User: The target is a bacterial FHA domain-containing protein: MRGRLIVQATQAVLPLPVGRSEVFIGREDPVSNVFPDIDLTDHGGDEGGVSRRHARIFVQGGQLYLEDLNSTNFTYVNQQKLTPGQPHPLSNGDEIRFGRVKLTFSM
The starting nanobody, numbered sequentially, is: QVQLVESGGGLVQAGGSLRLSCAASGFTGRSRDSYWYRQAPGKEREWVAAIVGRTGGTEYADSVKGRFTISRDNAKNTVYLQMNSLKPEDTAVYYCYVPRRSGYWGQGTQVTVSA

Modelled complex:
Amino acid sequence: MRGRLIVQATQAVLPLPVGRSEVFIGREDPVSNVFPDIDLTDHGGDEGGVSRRHARIFVQGGQLYLEDLNSTNFTYVNQQKLTPGQPHPLSNGDEIRFGRVKLTFSM
Amino acid sequence: QVQLVESGGGLVQAGGSLRLSCAASGFTGRSRDSYWYRQAPGKEREWVAAIVGRTGGTEYADSVKGRFTISRDNAKNTVYLQMNSLKPEDTAVYYCYVPRRSGYWGQGTQVTVSA
């Protein structure tokens, strides 16, 4: 998959790993051995209520999807709350919020 | 006390190369997401390159792809920017940035590319 997430508060870029069909997003927890592929810990994830296993992005049929993994503080796309477990298509320029951490998806 | 110190800037002719360093102190031994930004006279600060995650995934601004390479040495707490095929439009003050809470910026190092 190709693309990146851009943290709105800082404009920090988080590239999606190249050559992956699925990536996990969250906050790291070494005690529980949780290490997300896209780690929001240092990008406001602790203060913003990001879950350790918050969401995933995956490719299906050449389309990127975002799915909330039953997070505590929810996932939003363009201000709409995602239903946990239900994939939502991602488009270039989508605004994503994991808890209180706001990002922009860019292709 | 956390500090980021850039070095390696200078004056170079177009087509030349420079290697910038960003030495971090006051951090623990954990790998950190690290970024290079630059600011040219009269322009907004812009992102140049990122190295993120435990695996060190990299991303570059379109204007520098294929010419610049970001890397890091976790043992030295140092992030590098190798700049090849430099152009006059690469002239800027280059800053390293490490996100954490409000984030940490270096003081910058000047790169000047003459025609």
């Amino acid at each position: 998959m190709r693309g990146r997430l851009i943290v709105q508060a800082t404009q920090a870029v988080l590239p999606l790993p190249v050559g992956r069909s699925e990536v996990f997003i969250g906050r790291e927890d070494p005690v529980s051995n949780v290490f997300p592929d896209i780690d929001l810990t240092d990008h406001g994830g602790d203060e913003g209520g990001v879950s350790r296993r918050h969401a995933r992005i995956f490719v299906q049929g050449g389309q990127l999807y975002l799915e909330d993994l039953n997070s505590t503080n929810f996932t939003y796309v363009n201000q709409q709350k995602l239903t946990p477990g239900q994939p939502h298509p991602l488009s270039n320029g989508d605004e994503i919020r994991f808890g209180r951490v706001k990002l922009t998806f860019s292709m | 006390q956390v500090q980021l110190v850039e070095s390696g800037g200078g004056l170079v002719q177009a087509g030349g190369s420079l290697r910038l360093s960003c030495a971090a102190s006051g951090f623990t031994g954990r790998s950190r997401d690290s970024y290079w930004y630059r600011q040219a006279p009269g322009k907004e600060r812009e992102w140049v390159a990122a190295i993120v995650g435990r695996t060190g995934g990299t991303e570059y601004a379109d204007s520098v792809k294929g010419r610049f390479t970001i890397s890091r040495d976790n043992a030295k707490n140092t992030v590098y920017l190798q700049m090849n095929s430099l152009k006059p439009e690469d002239t800027a003050v280059y800053y390293c940035y490490v996100p954490r809470r409000s984030g940490y910026w270096g003081q910058g190092t000047q790169v000047t590319v003459s025609a």

Advisor: All structures and binding effects here are computed, and would need experiments to confirm them.

User: What happens with tryptophan in place of the nanobody's CDR1 Tyr35, which lies against target Ala12, Val13 and His43 and hydrogen-bonds to Val13's backbone?

Advisor: Predicted affinity falls sharply, and no reliable pose emerges. Tryptophan lacks the hydroxyl and may be too bulky here.

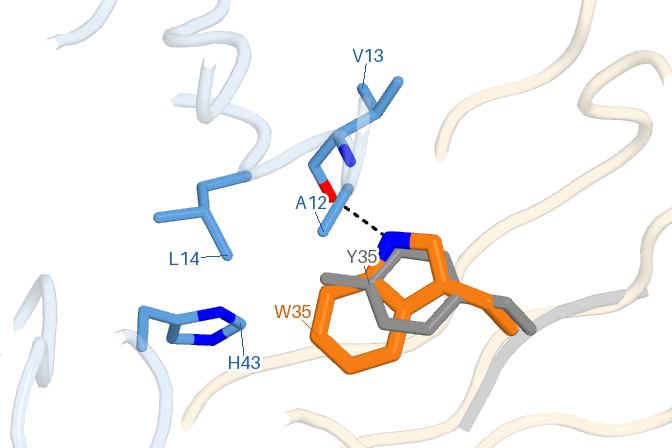
Tryptophan in place of Tyr35 near Ala12, Val13 and His43, with the old side chain gray, the new orange and target residues blue. The close-ups each come from a single predicted structure, whose polar contacts are dashed; the discussion ignores those that don't recur across predictions.

User: Consider asparagine in place of both Arg30 and Tyr35, arginine in place of Gly57 and isoleucine in place of Thr58. Arg30 forms salt bridges with target Glu28 and Asp42, while the CDR2 pair grazes target Pro15.

Advisor: This is predicted to destabilize the complex greatly, leaving the pose uncertain. Losing both a charge and an aromatic ring may be responsible.

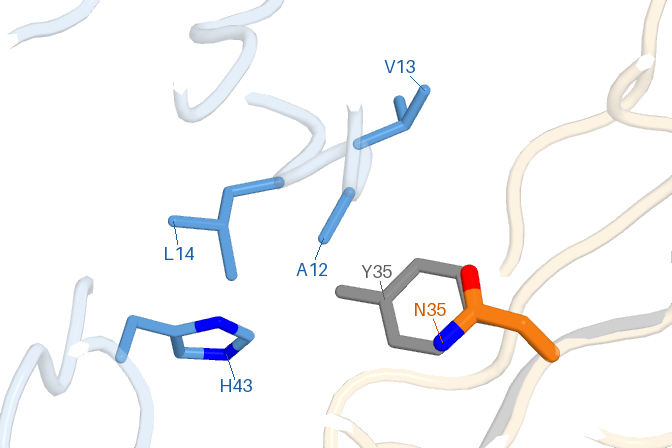
Asparagine in place of Tyr35, overlaid on the parent pose near Val13 and His43.

User: And lysine in place of CDR2's Arg54, which rests on target Phe35?

Advisor: Predicted affinity falls, with no dependable pose. Arginine's flat guanidinium group may suit the ring better than lysine's amine.

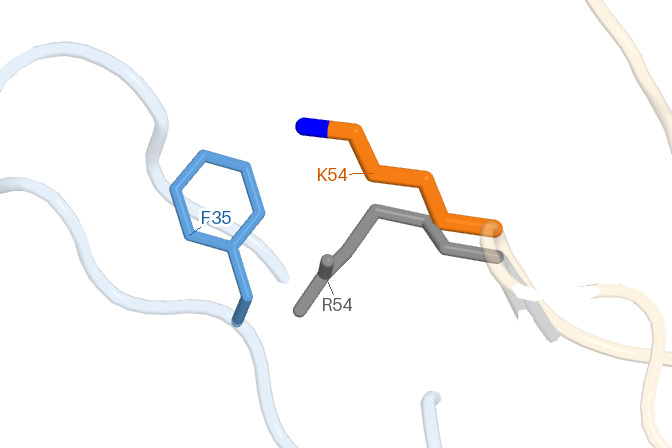
Lysine in place of Arg54, beside Phe35.

User: What about serine in place of CDR3's Gly103, which has no lasting target contact?

Advisor: Predicted affinity rises, so this candidate becomes the parent sequence. Serine makes no steady contact either, but nanobody Arg100 and Arg101 gain salt bridges to target Asp42 and Glu47, respectively. Replacing flexible glycine may help position the loop.

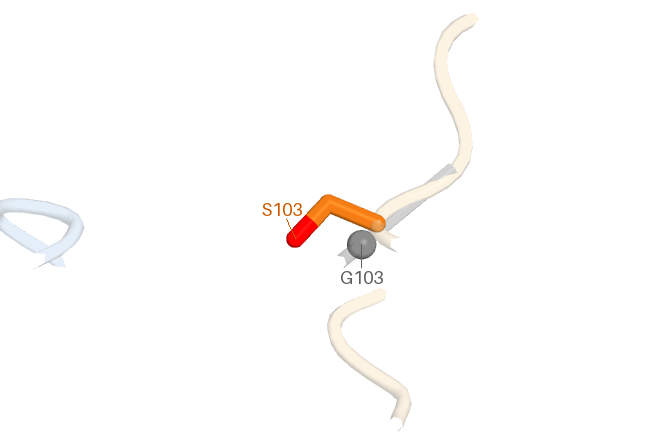
Serine in place of Gly103, with no target residue close enough to draw.

User: CDR1's Asp33 hydrogen-bonds to target His43. How does threonine in place of Asp33 fare?

Advisor: It is predicted to destabilize the complex severely, and no trustworthy pose results. Threonine's hydroxyl is probably a poor substitute for the carboxylate.

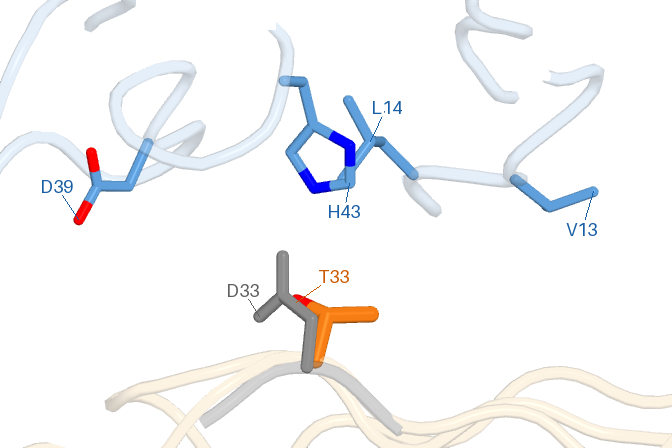
Threonine in place of Asp33, overlaid on the parent pose near Asp39 and His43.

User: Take leucine in place of Arg30, aspartate in place of Tyr35, methionine in place of Glu59 and arginine in place of Pro99. Besides the CDR1 contacts, Glu59 pairs with target Arg4, and Pro99 sits against target His43.

Advisor: Predicted affinity falls steeply, without a credible pose. Several contacts are disturbed together, so no single mutation can be blamed.

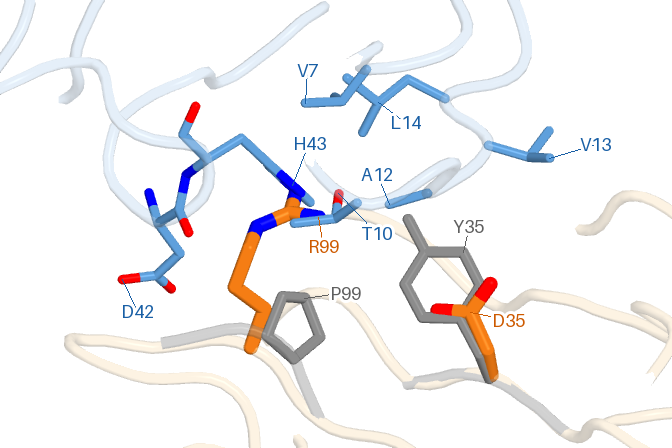
Arginine in place of Pro99 and aspartate in place of Tyr35, overlaid on the parent pose near Val13 and His43.

User: What of asparagine in place of Asp33, the partner of target His43?

Advisor: Predicted affinity falls a long way, and the pose is unresolved. Asparagine has nearly the same shape, which suggests the negative charge matters.

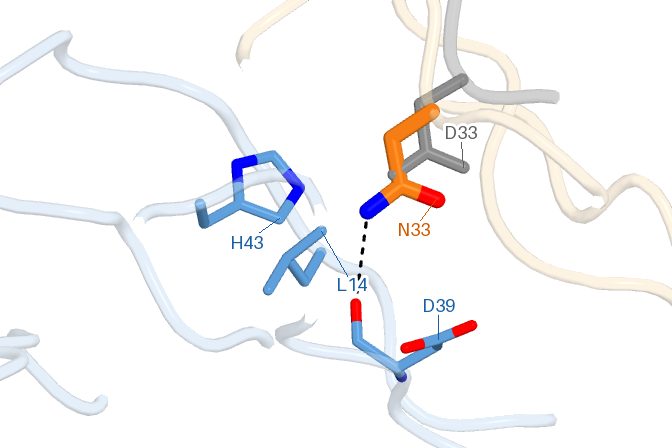
Asparagine in place of Asp33, near Asp39 and His43.

User: Suppose we put asparagine in place of Arg30, valine in place of Tyr35, lysine in place of Pro99 and serine in place of Arg101. These touch the target's acidic loop residues, Val13, His43 and Glu47, respectively.

Advisor: The candidate is predicted to destabilize the complex strongly, with no convincing pose. Lost salt bridges and packing probably add up.

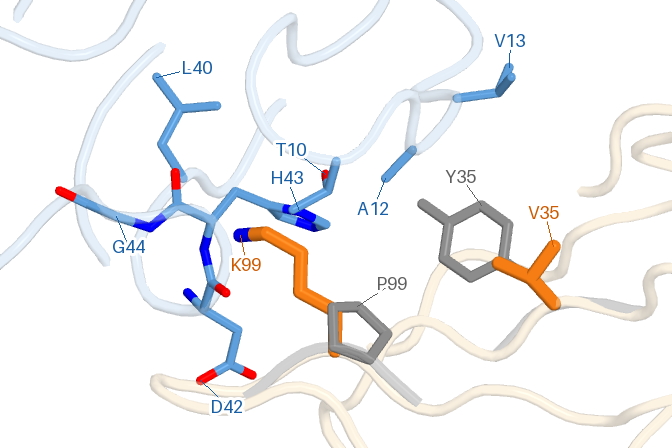
Lysine in place of Pro99 and valine in place of Tyr35, overlaid on the parent pose near Val13 and His43.

User: CDR2's Val52 leans on target Pro15. What does phenylalanine in place of Val52 do?

Advisor: Predicted affinity falls heavily, and the model cannot place the nanobody reliably. A rigid ring may crowd the target's strand.

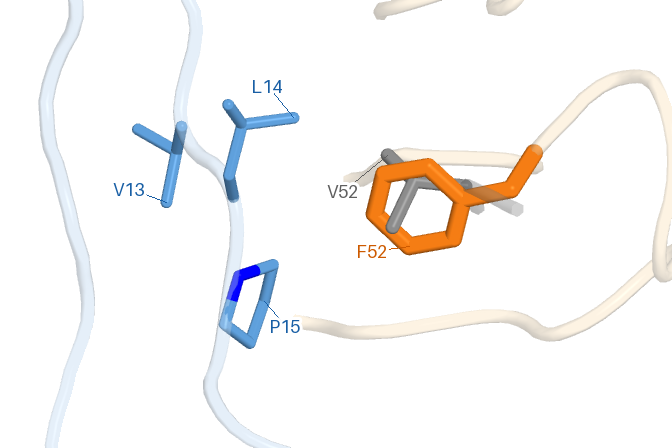
Phenylalanine in place of Val52, near Leu14 and Pro15.

User: How about histidine in place of both Asp33 and Arg100, serine in place of Tyr35 and leucine in place of Glu59? The originals meet target His43, Asp42, Val13 and Arg4, respectively.

Advisor: Together they are predicted to destabilize the complex greatly, leaving no clear pose. Each removes a polar contact's original partner, though their shares are unknown.

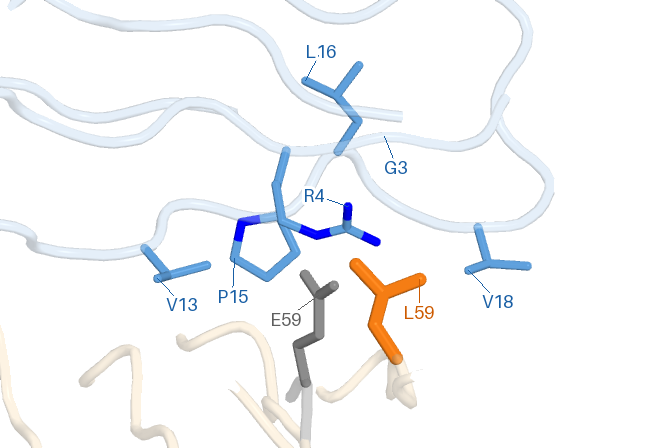
Leucine in place of Glu59, near Arg4 and Pro15.

User: Now take lysine in place of Arg30, tyrosine in place of both Glu59 and Pro99, and glutamine in place of Tyr97. The first three contact the target's acidic loop residues, Arg4 and His43; Tyr97 only brushes target Thr10.

Advisor: Predicted affinity falls sharply, with the pose in doubt. Tyrosine cannot reproduce the salt bridge to Arg4, one of several possible causes.

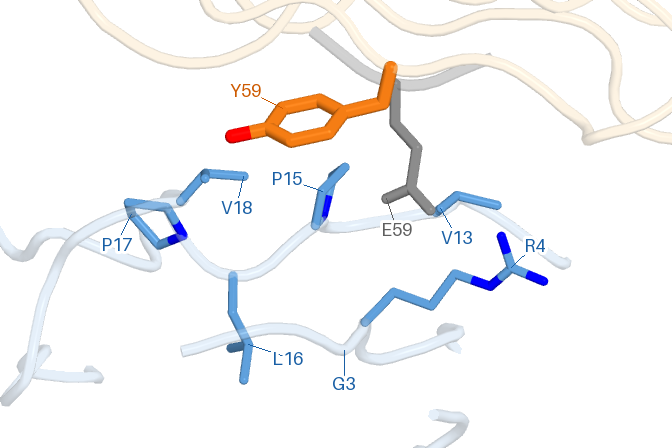
Tyrosine in place of Glu59, near Arg4 and Pro15.

User: What about lysine in place of Arg32, methionine in place of Val52, serine in place of Arg100 and aspartate in place of Ser103? Val52 touches target Pro15, Arg100 pairs with target Asp42, and the others lack steady contacts.

Advisor: This is predicted to stabilize the complex and becomes the parent sequence. Lys32 takes over the salt bridge to target Asp42, which Ser100 only skims, and Asp103 grazes target Thr10. Met52 reaches target Leu14 as well as Pro15, perhaps bending where phenylalanine cannot. Nanobody Arg54 gains a hydrogen bond to target Pro36's backbone, while Arg101 loses packing on target Glu47. No mutation can be credited alone.

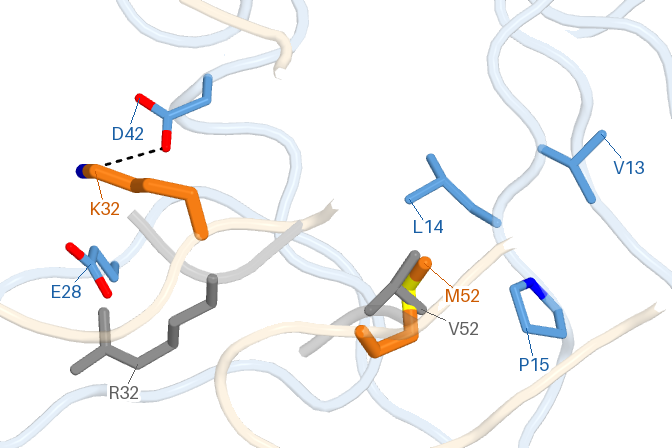
Methionine in place of Val52 and lysine in place of Arg32, near Leu14, Pro15 and Asp42.

User: Consider serine in place of Ala50, glutamine in place of Glu59, aspartate in place of Ser100 and glycine in place of Arg101. Ala50 and Ser100 brush target Val13 and Asp42; Glu59 pairs with target Arg4, and Arg101 with target Asp46 and Glu47.

Advisor: Predicted affinity falls greatly. Those salt bridges vanish, and Asp100 brings negative charge close to target Asp42, so poorer charge matching is the likely cause.

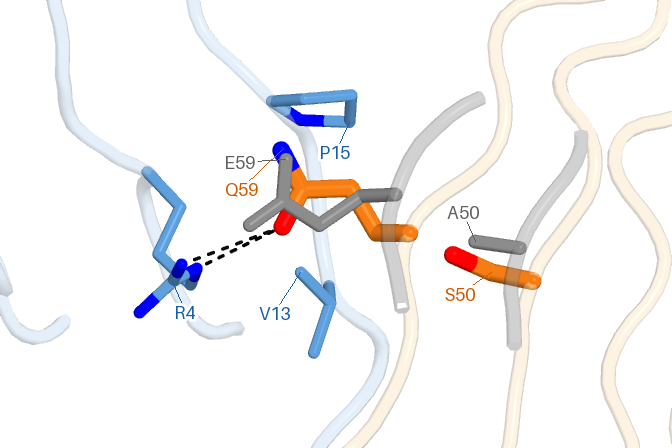
Glutamine in place of Glu59 and serine in place of Ala50, near Arg4 and Val13.

User: And asparagine in place of Pro99, which rests against target His43?

Advisor: It is predicted to destabilize the complex markedly. Asn99 touches target Asp42 and hydrogen-bonds to His43, while nanobody Tyr35 loses its packing on that histidine. The contacts hardly explain such a loss; proline's rigidity may matter.

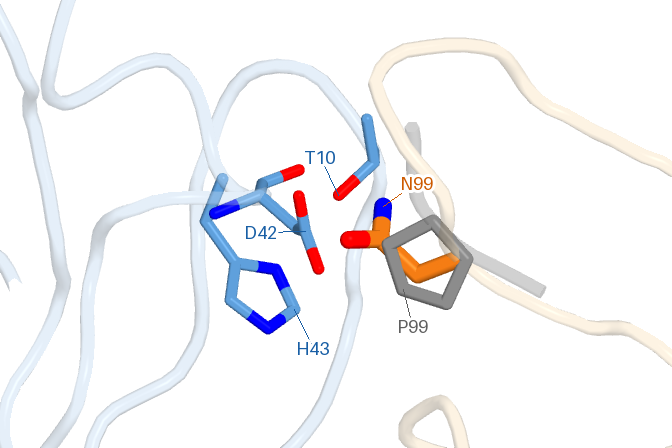
Asparagine in place of Pro99, near Asp42 and His43.

User: What follows from proline in place of Arg30, tyrosine in place of Lys32, threonine in place of Asp33 and arginine in place of Ser100? Arg30 now pairs with target Glu28 and Asp39, Lys32 with target Asp42, and Asp33 with target His43; Ser100 skims Asp42.

Advisor: Predicted affinity falls steeply, and no firm pose appears. CDR1 loses three charges, and the threonine is already unfavorable alone.

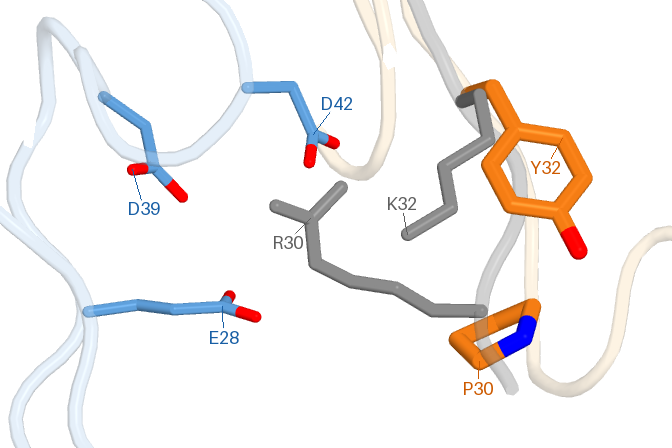
Proline in place of Arg30 and tyrosine in place of Lys32, overlaid on the parent pose near Glu28, Asp39 and Asp42.

User: Gly57 has no steady target contact in this parent sequence. What about alanine in place of Gly57?

Advisor: Predicted affinity rises substantially, making this the parent sequence. Ala57 nestles against target Pro15 and Pro17, and nanobody Thr55 now meets target Pro17 and Asp37, although Arg54 loses its backbone hydrogen bond. The methyl group probably fills a small nonpolar gap.

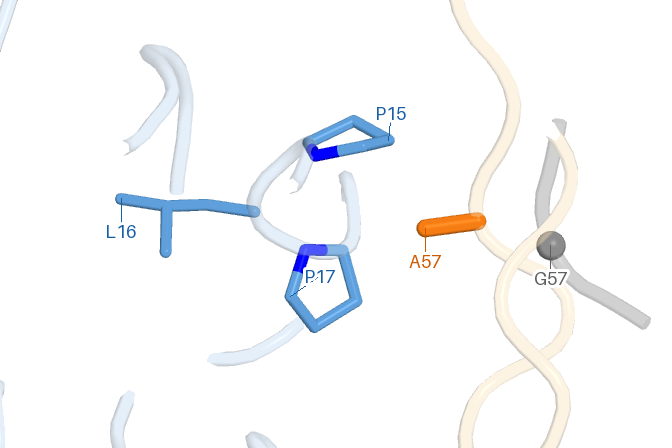
Alanine in place of Gly57, near Pro15 and Pro17.

User: How does phenylalanine in place of Tyr35 fare? The tyrosine still covers target Ala12 and Val13 and bonds to Val13's backbone.

Advisor: The mutation is predicted to destabilize the complex greatly. The ring now meets target Ala12, Leu14 and His43, but the hydrogen bond is gone, and new bonds from nanobody Tyr37 to the target backbone do not compensate. As with tryptophan, the missing hydroxyl seems important.

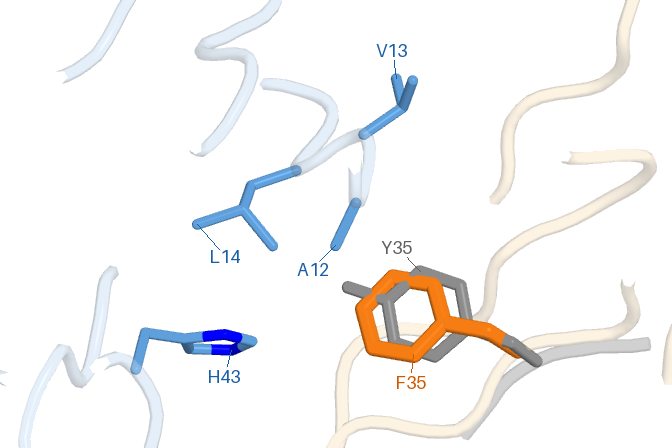
Phenylalanine in place of Tyr35, near Ala12, Val13 and His43.

User: Take lysine in place of Arg30, serine in place of Lys32, and aspartate in place of both Thr58 and Glu59. Arg30 and Lys32 pair with the target's acidic loop residues, Thr58 grazes target Pro15, and Glu59 pairs with target Arg4.

Advisor: Predicted affinity is essentially unchanged, and the parent sequence stays. Lys30 takes over target Asp42, Ser32 makes no lasting contact, and Asp58 still grazes Pro15. Asp59 keeps the salt bridge to Arg4, although nanobody Lys65 brings like charge near that arginine. Keeping opposite charges paired probably explains the tolerance.

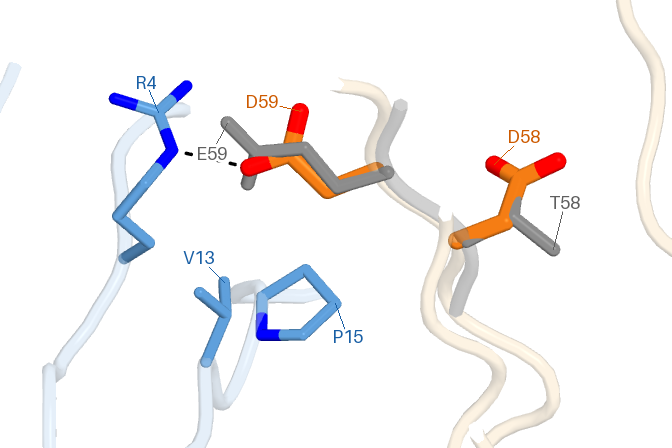
Aspartate in place of Glu59 and Thr58, near Arg4 and Pro15.

User: Which design is best overall, and what does this target want?

Advisor: The candidate that introduces Ala57 is best, carrying Lys32, Met52, Ser100 and Asp103 too. Its interface is confidently modelled, and its predicted affinity is far above the start's.

Its sequence is: QVQLVESGGGLVQAGGSLRLSCAASGFTGRSKDSYWYRQAPGKEREWVAAIMGRTGATEYADSVKGRFTISRDNAKNTVYLQMNSLKPEDTAVYYCYVPSRSDYWGQGTQVTVSA

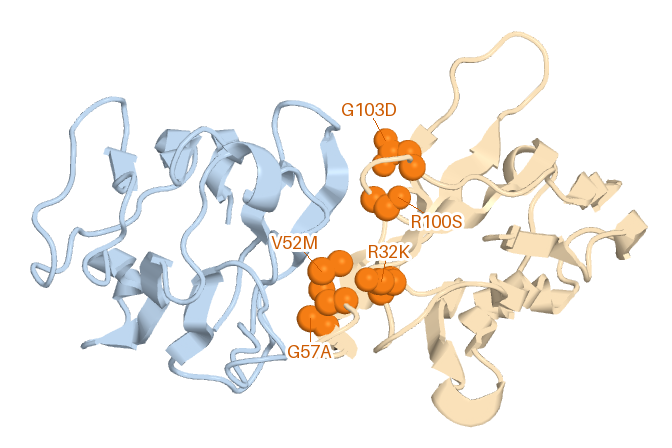
The final complex, target pale blue and nanobody pale orange, with side chains that differ from the start as orange spheres.

Along the target's strand, the predictions favor nanobody Tyr35 bonding to Val13's backbone, framework Trp47 against Val13, and an acidic residue at 59 facing Arg4. Target Leu14, Pro15 and Pro17 suit modest nonpolar side chains such as Met52 and Ala57.

Target His43 is best served by nanobody Asp33 and Pro99, and target Phe35 by Arg54. The target's acidic Glu28, Asp39, Asp42 and Glu47 favor positive partners, here at 30, 32, 54 and 101, though which residue pairs with Asp42 can vary.

The predictions disfavor a rigid ring at 52, losing the hydroxyl at 35 or the charge at 33, and, on evidence from combined mutations only, neutralizing 59 or placing an acid beside target Asp42.